The target is toxin ParE1/3/4 from Sphaerotilaceae.

Target sequence: MSARQLDWRIQAVESLRVILEHIGEHNLDAAKELFGEICKRLKLVTDFPNLYRASERVEGLREIVVTANYVVPYRITPDAVQVVDIVHARRNWPDPSASALAS

Starting nanobody sequence: QVQLVETGGGLVQAGGSLRLSCVASGGISSIYEMGWFRQAPGKERDFVAGIYIGIDYTYYQDSVKGRFTISRDNAKNTVYLQMNSLKPEDTAVYYCKADGLGSTSSGSSGDVWGRGTLVTVSS

In silico complex, binder last:
Amino acid sequence: MSARQLDWRIQAVESLRVILEHIGEHNLDAAKELFGEICKRLKLVTDFPNLYRASERVEGLREIVVTANYVVPYRITPDAVQVVDIVHARRNWPDPSASALAS
Amino acid sequence: QVQLVETGGGLVQAGGSLRLSCVASGGISSIYEMGWFRQAPGKERDFVAGIYIGIDYTYYQDSVKGRFTISRDNAKNTVYLQMNSLKPEDTAVYYCKADGLGSTSSGSSGDVWGRGTLVTVSS
Repeated sequence: MSARQLDWRIQAVESLRVILEHIGEHNLDAAKELFGEICKRLKLVTDFPNLYRASERVEGLREIVVTANYVVPYRITPDAVQVVDIVHARRNWPDPSASALAS
Repeated sequence: QVQLVETGGGLVQAGGSLRLSCVASGGISSIYEMGWFRQAPGKERDFVAGIYIGIDYTYYQDSVKGRFTISRDNAKNTVYLQMNSLKPEDTAVYYCKADGLGSTSSGSSGDVWGRGTLVTVSS
């Protein structure tokens, strides 16, 4: 039963594009592997939305730890899993000036 | 199961253009990446261009940047490779590849290849 669609917020798209471009300039295979791992975990979430733990940083979100370096916050809606952002694990997220991520 | 069919190959003079098409059918909602590879006679299959589906991010081998453009038509489940300013060294069999989120017992990675389409660039 695939009840939910995958919905990418524009910030998540932009963040991921920047990340993949940066990695791919030095190691295309690593960029491809990272993207595949993200997609694999997001597919699991569309089937099992509560699979990953609730975010301790932003109420109402959940977080996928993809590698030691990257975290994918997402929100569950009735018809979608919404990818909110792709963030480096060591960054201050959410940025205090970017409270719109919670909207 | 995903199936890929390439079309658009042929003979073209150097400096010319061709547009390759790759039509995907089957479990296409599980595809997260598509791309083109090519294999010249006696050589290994080399990457040409790719697209990360969902975020519409395209990327290219250095030797084709500025000459080739990969694009996608969601309505037709089709990926294109527009090849401009073709050179004799672009002569190869061009293969479409799709990377999918497979859950079948036969394909845990879900990678699928087309049969290829021949592109010949004459000088």

Every structure and binding outcome here is a computed prediction, and none has been measured in an assay.

The first candidate carries p.Tyr52Trp and p.Tyr59Trp, both in the binder's CDR2 (numbering is sequential along each chain). Tyr52 lies against the target's Leu20, Lys32 and Phe35, while Tyr59 rests on Leu28 and hydrogen-bonds to Lys32. With these edits, the binder's predicted hold on the target loosens sharply, and the model finds no convincing pose. Two indoles may be too bulky here, and Tyr59's hydroxyl is gone, but we cannot assign the loss to either edit.

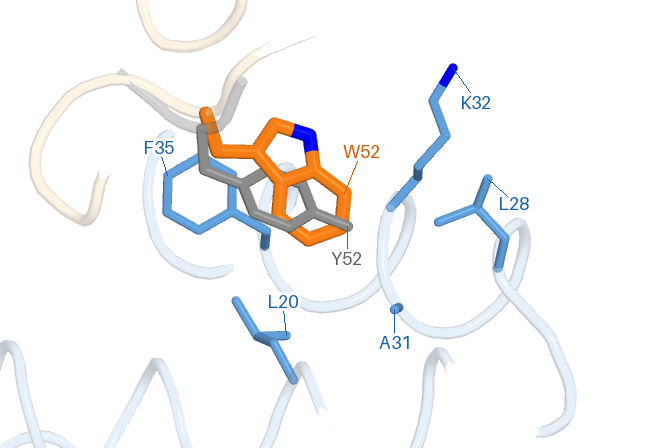
The site of p.Tyr52Trp with target Leu20, Lys32 and Phe35, showing the old side chain in gray, the new one in orange and the target's residues in blue. In every panel, a dashed line is a polar contact in that particular model; a bond that most other predictions lack is treated as absent in the text.

Next is p.Tyr32Phe, in CDR1, where the tyrosine covers Phe35, Gly36 and Cys39 on a target helix. The computed binder is likely far looser than the working design, which is still the starting sequence. No reliable pose emerges. Only a hydroxyl has been removed, and it has no evident hydrogen-bond partner on the target, so the contacts do not explain this.

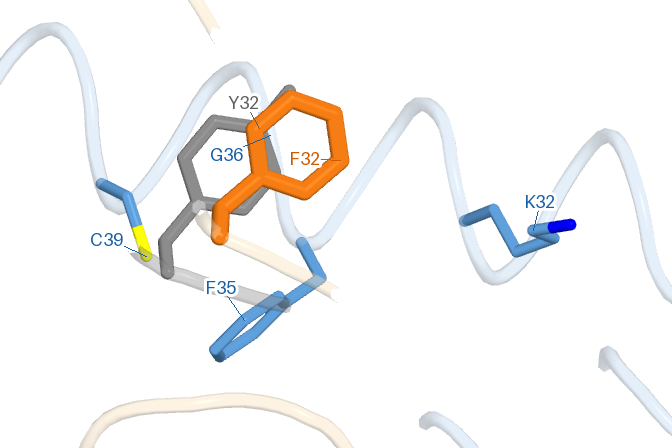
The p.Tyr32Phe edit with target Phe35, Gly36 and Cys39.

One position along, p.Glu33Asp shortens a glutamate that leans on the target's Lys32 and forms a salt bridge with it. Per the model, this probably boosts affinity greatly. Asp33 keeps the salt bridge without the packing. I suspect the shorter side chain places the same charge with less crowding and less flexibility to give up. This candidate becomes the working design.

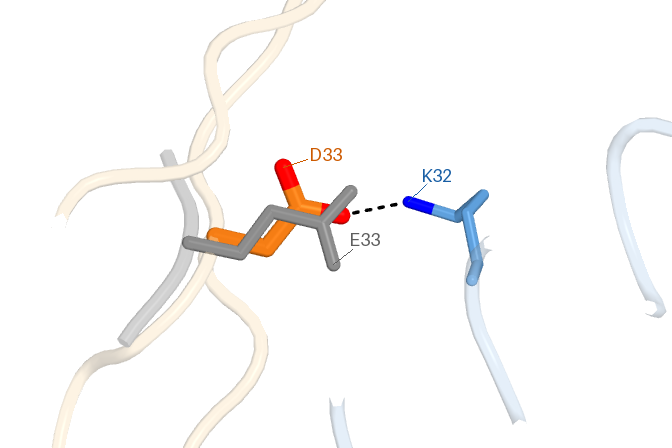
The p.Glu33Asp edit with target Lys32.

The next candidate pairs p.Gly54Ala in CDR2 with p.Ser109Thr in CDR3. Gly54 only grazes the target's Trp8, and Ser109 makes no lasting contact. With the pair, the modelled hold tightens. Ala54 now sits against Trp8 and the binder's Ile55 adds packing on Arg17, while Thr109 stays clear of the target. A methyl filling a small gap by the indole is the natural reading, though neither edit is tested alone. Both go into the working design.

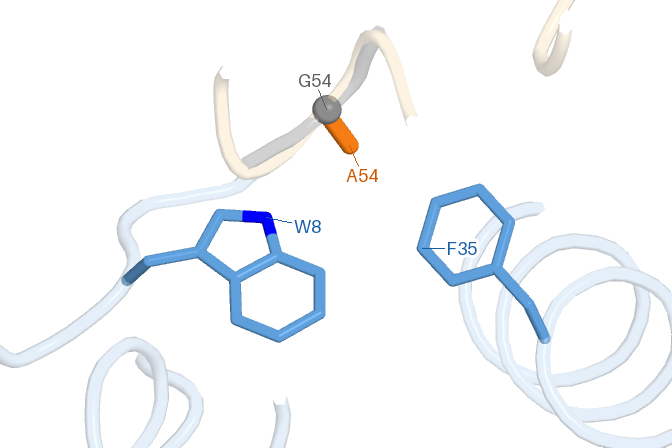
The p.Gly54Ala edit with target Trp8 and Phe35.

Now p.Asp33Thr comes with p.Asp56Trp. Asp33 holds the salt bridge to the target's Lys32, and Asp56, in CDR2, just brushes Arg17. The binder is predicted to be looser than the working design. Thr33 contacts Phe35 instead, and Trp56 does no more than brush Arg17. The binder also loses Tyr59's hydrogen bond to Lys32 and Ile55's packing on Arg17, and its own Lys97 ends up near Lys32. Removing an acid may leave those two positive charges poorly compensated.

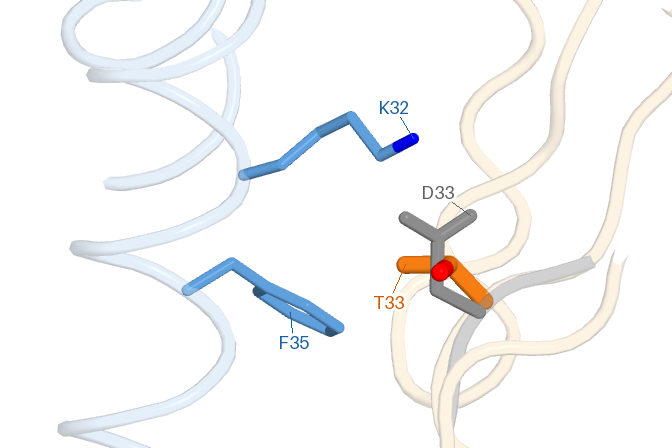
The p.Asp33Thr edit with target Lys32 and Phe35.

In CDR2, p.Ile53Leu and p.Ala54Ile change two neighbours: Ile53 lightly touches the target's Phe35, and Ala54 rests on Trp8. The model suggests that affinity falls steeply. Leu53 loses touch with the target, Ile54 reaches both Trp8 and Phe35, and the binder's Tyr59 adds packing on Lys32, but Ile55 comes off Phe35. The larger residue at 54 may be displacing a better-placed neighbour, although the edit at 53 could also shift the loop.

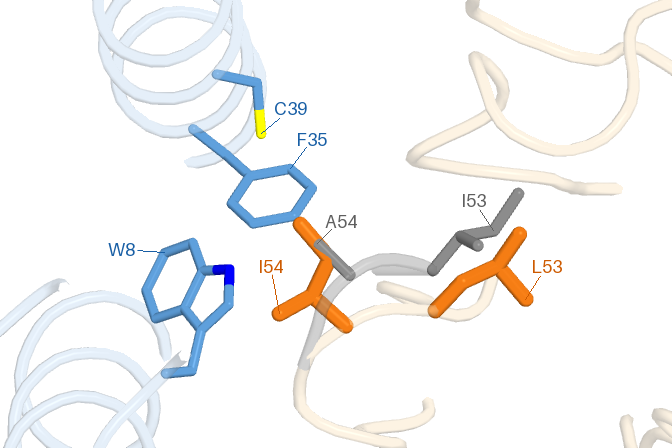
The p.Ala54Ile and p.Ile53Leu edits with target Trp8, Phe35 and Cys39.

The edit p.Gly102Leu adds a side chain at a CDR3 position with no regular target contact. The predicted hold is essentially unchanged. Leu102 finds no partner either, and the adjacent Leu101 slips off the target's Cys39 at no evident cost. The working design keeps its glycine.

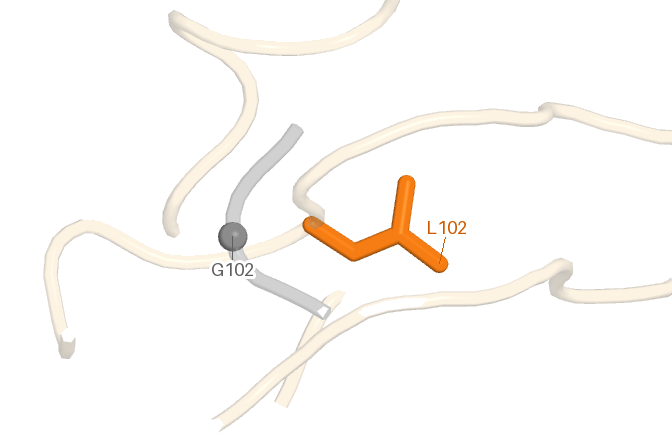
The p.Gly102Leu edit, with the old binder laid onto the new pose and no target residue near enough to draw.

Then come p.Asp33Gln and p.Tyr52Leu, replacing the acid paired with the target's Lys32 and the ring set among Leu20, Lys32 and Phe35. This binder is computed to be much looser than the working design, and it cannot be placed with confidence. Glutamine cannot form the salt bridge and leucine lacks the broad ring face, so either or both could be responsible.

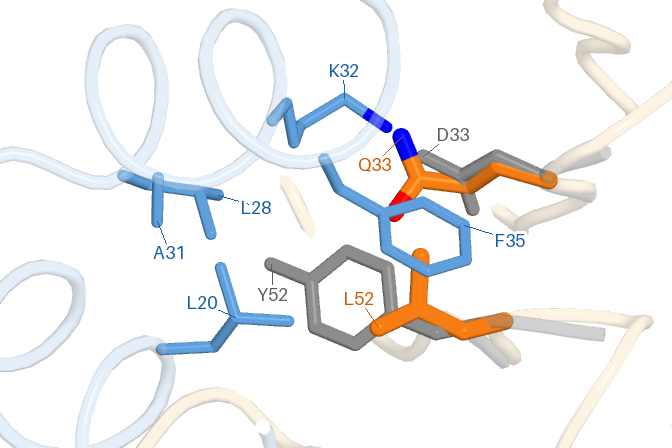
The p.Tyr52Leu and p.Asp33Gln edits, laid onto the earlier design's pose, with target Leu20, Lys32 and Phe35.

Back in CDR3, p.Thr104Ser removes a methyl from a residue that has no persistent contact with the target. According to the model, this probably does not alter affinity. Ser104 stays off the target too, so the methyl presumably has little to contribute. The edit is not kept.

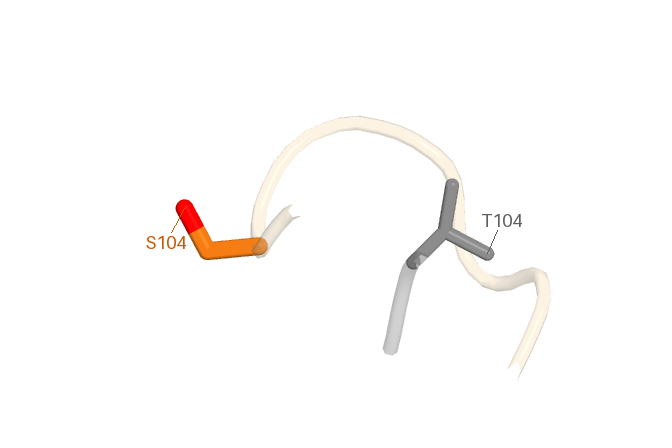
The p.Thr104Ser edit, with the old binder laid onto the new pose and no target residue in range.

In CDR1, p.Ile28Thr puts a polar side chain in place of an isoleucine that does not settle against the target. With it, the computed hold stays about the same. Thr28 makes no stable contact either, which fits a position outside the interface. The working design stands.

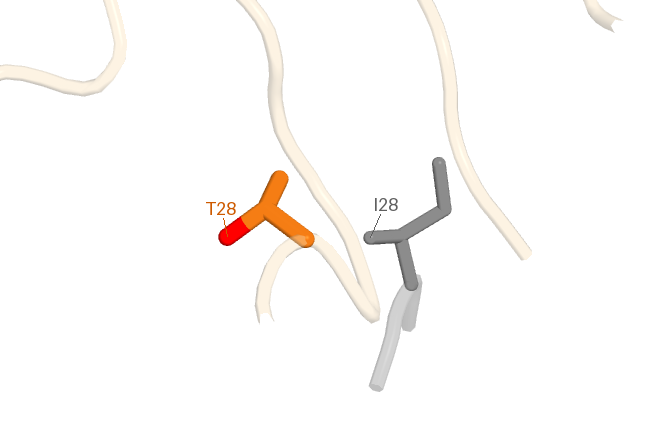
The p.Ile28Thr edit, with the old binder laid onto the new pose and no target residue close by.

The next candidate is p.Tyr57Lys, in CDR2, where the ring lies against the target's Arg17. The prediction is a binder far looser than the working design, with no dependable pose. An aromatic ring is a good partner for arginine, and lysine probably both forfeits that packing and brings a like charge alongside. The target's nearby Glu21 apparently does not make up for it.

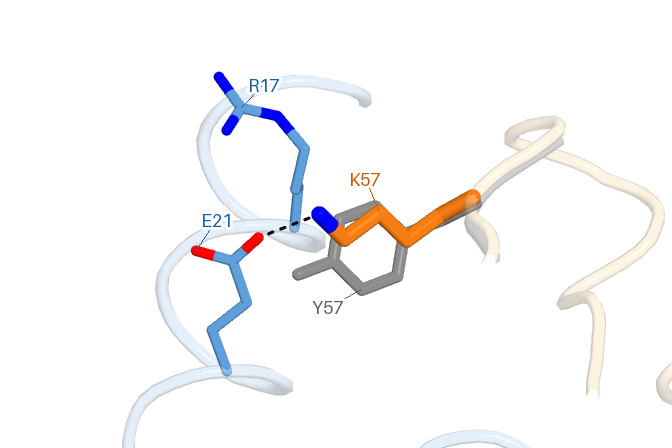
The p.Tyr57Lys edit with target Arg17 and Glu21.

With p.Leu101Ile we move the branch point of a CDR3 side chain that rests on the target's Cys39, Lys40 and Lys43. Per the model, affinity is probably unaffected. Ile101 touches the same residues, so the cysteine and the aliphatic stems of the lysines seem to accept either shape. Leucine stays in the working design.

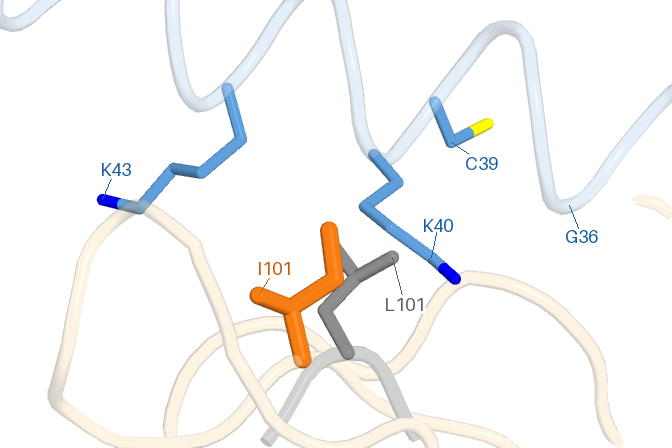
The p.Leu101Ile edit with target Cys39, Lys40 and Lys43.

Another candidate combines p.Tyr32Leu with p.Asp99Asn. Tyr32 spans the target's Phe35, Gly36 and Cys39, and Asp99, in CDR3, makes a second salt bridge to Lys32 in the working design. With both edits, the predicted hold loosens. Leu32 keeps Phe35 and Cys39 but misses Gly36, and Asn99 only skims Lys32. The binder's Asp33 now packs on that lysine, but its Lys97 also lies close, and the contacts of Ala54 with Trp8 and Ile55 with Arg17 go, as does Tyr59's hydrogen bond. Both the lost charge and the reduced coverage may contribute.

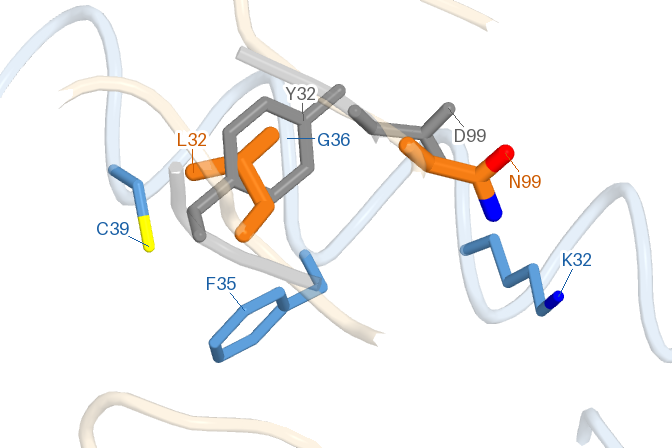
The p.Tyr32Leu and p.Asp99Asn edits with target Lys32, Phe35, Gly36 and Cys39.

Next, p.Tyr32Glu accompanies p.Ala54Leu, changing the ring over the target's Phe35, Gly36 and Cys39 and the methyl against Trp8. The modelled binder is likely much looser than the working design, and no credible pose is found. A carboxylate is a poor match for that nonpolar patch, and leucine may crowd position 54 as isoleucine seemed to, but the two effects cannot be separated.

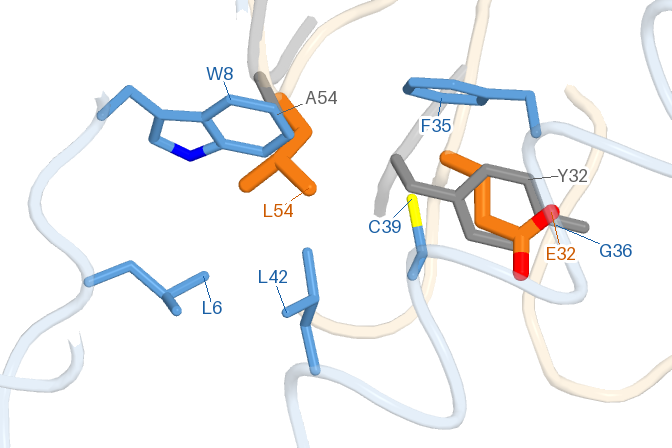
The p.Tyr32Glu and p.Ala54Leu edits with target Trp8, Phe35, Gly36 and Cys39.

On its own, p.Tyr32Asp puts a shorter acid where the tyrosine meets the target's Phe35, Gly36 and Cys39. The model indicates that this probably lowers affinity. Asp32 still touches Phe35 and Cys39 and forms a salt bridge with Lys43, which also gains a backbone hydrogen bond with the binder's Ser30. However, the Gly36 contact is gone and the binder's Leu101 leaves Cys39. The new polar contacts, probably fairly exposed, do not seem to repay the lost packing.

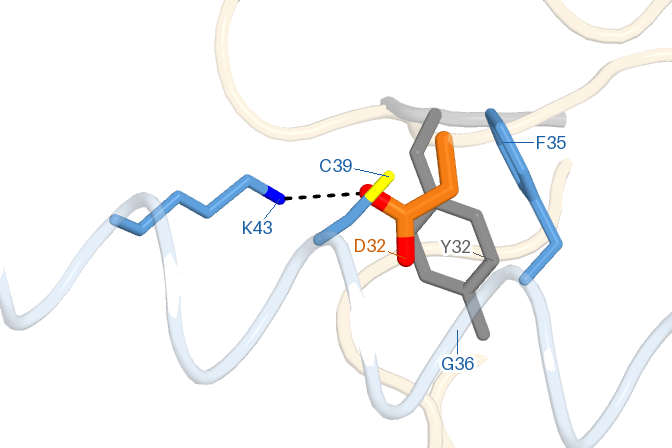
The p.Tyr32Asp edit with target Phe35, Gly36, Cys39 and Lys43.

The pair p.Tyr32Gln and p.Tyr52Ile replaces two rings that share the target's Phe35, one also covering Gly36 and Cys39, the other Leu20 and Lys32. With these, the computed hold weakens drastically, and the model settles on no clear pose. Taking aromatic surface from both sides of Phe35 is a plausible cause, though we cannot apportion it.

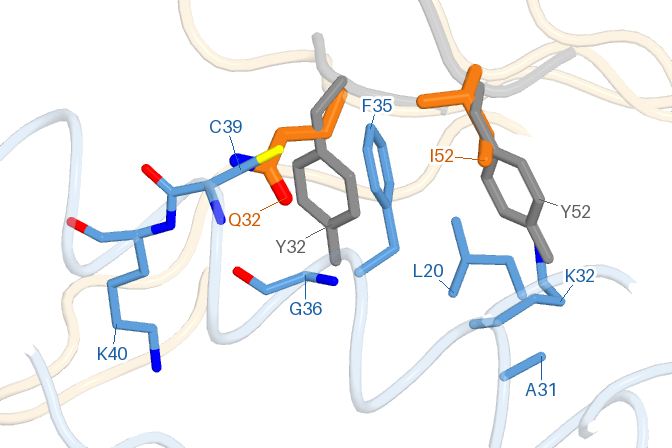
The p.Tyr52Ile and p.Tyr32Gln edits, laid onto the earlier design's pose, with target Leu20, Lys32, Phe35 and Cys39.

In the next candidate, p.Tyr52His joins p.Asp99Asn. Tyr52 contacts the target's Leu20, Lys32 and Phe35, and Asp99 pairs with that same lysine. The binder is expected to be far looser than the working design, and its placement is unresolved. Since p.Asp99Asn left a pose intact alongside p.Tyr32Leu, I suspect the smaller, more polar histidine adds to the damage.

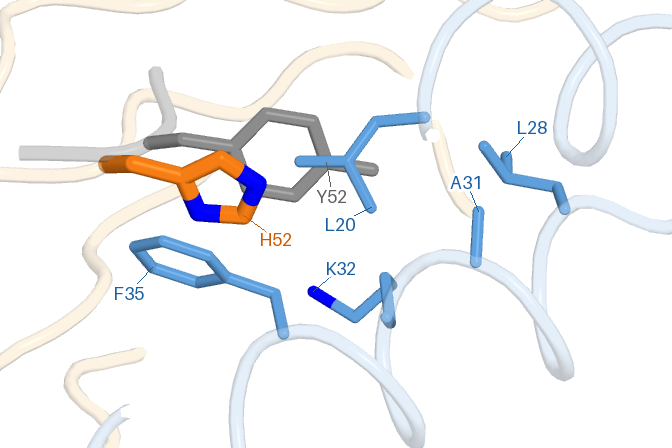
The p.Tyr52His edit with target Leu20, Lys32 and Phe35.

The same two positions change in p.Tyr52Phe with p.Asp99Pro, removing the hydroxyl from the ring against the target's Leu20, Lys32 and Phe35, and one of the acids bridging to Lys32. Per the model, affinity probably drops a long way. Phe52 retains all the tyrosine's packing partners, but Pro99 is out of contact. Asp33's salt bridge and Tyr59's hydrogen bond to Lys32 both disappear, and Leu101 leaves Cys39. Proline may distort CDR3 as well as removing a charge, though the missing hydroxyl could matter too.

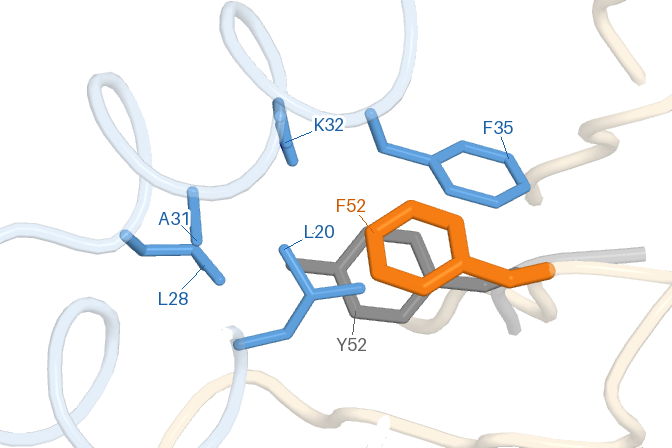
The p.Tyr52Phe edit with target Leu20, Lys32 and Phe35.

The single edit p.Tyr52Asn puts a small amide where the ring meets the target's Leu20, Lys32 and Phe35. With it, the predicted hold loosens severely, and no trustworthy pose remains. Here the loss belongs to position 52 alone. Asparagine is presumably too short and polar to fill this hydrophobic site, consistent with phenylalanine being the only replacement seen to keep the packing.

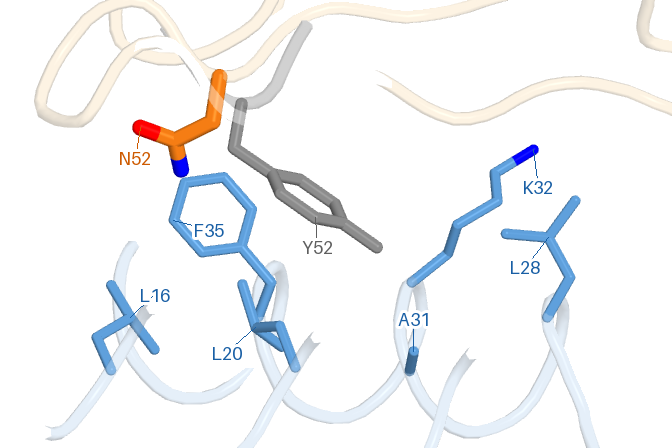
The p.Tyr52Asn edit with target Leu16, Leu20, Lys32 and Phe35.

The best design overall is the working design carrying p.Glu33Asp, p.Gly54Ala and p.Ser109Thr. It is predicted to bind far better than the start, with moderate confidence in the modelled interface.

Final sequence: QVQLVETGGGLVQAGGSLRLSCVASGGISSIYDMGWFRQAPGKERDFVAGIYIAIDYTYYQDSVKGRFTISRDNAKNTVYLQMNSLKPEDTAVYYCKADGLGSTSSGSTGDVWGRGTLVTVSS

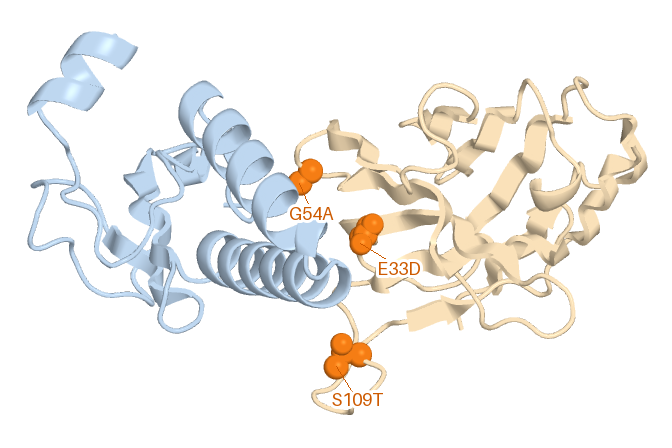
The whole final complex, with the target in pale blue, the binder in pale orange and the side chains that differ from the start as orange spheres.

What the predictions favor against this target is a binder that surrounds its Lys32 with acids and covers the neighbouring nonpolar surface with rings. The binder's Asp33 and Asp99 form salt bridges to that lysine, and Tyr59 adds a hydrogen bond while lying with framework Phe47 on the target's Leu28. Aspartate is preferred to glutamate at 33, and every candidate that neutralises 33 or 99 fares worse, though always alongside another edit.

Tyrosine is the favored side chain at binder position 52, against the target's Leu20, Lys32 and Phe35, at 32, over Phe35, Gly36 and Cys39, and at 57, against Arg17. At 32, even phenylalanine is strongly disfavored in the starting background, for reasons the contacts leave open. Position 54 appears to suit a small alanine against the target's Trp8, leaving the unedited Ile55 to reach Trp8, Val13, Leu16, Arg17 and Phe35 and make a backbone hydrogen bond to Arg17. Position 101 takes leucine or isoleucine, and the edits at 28, 102 and 104, off the interface, make little predicted difference.

The predictions argue against bulk at 54, a positive charge at 57, loss of either acid beside the target's Lys32, and trading the tyrosines for smaller or polar residues, even when the trade brings a new salt bridge.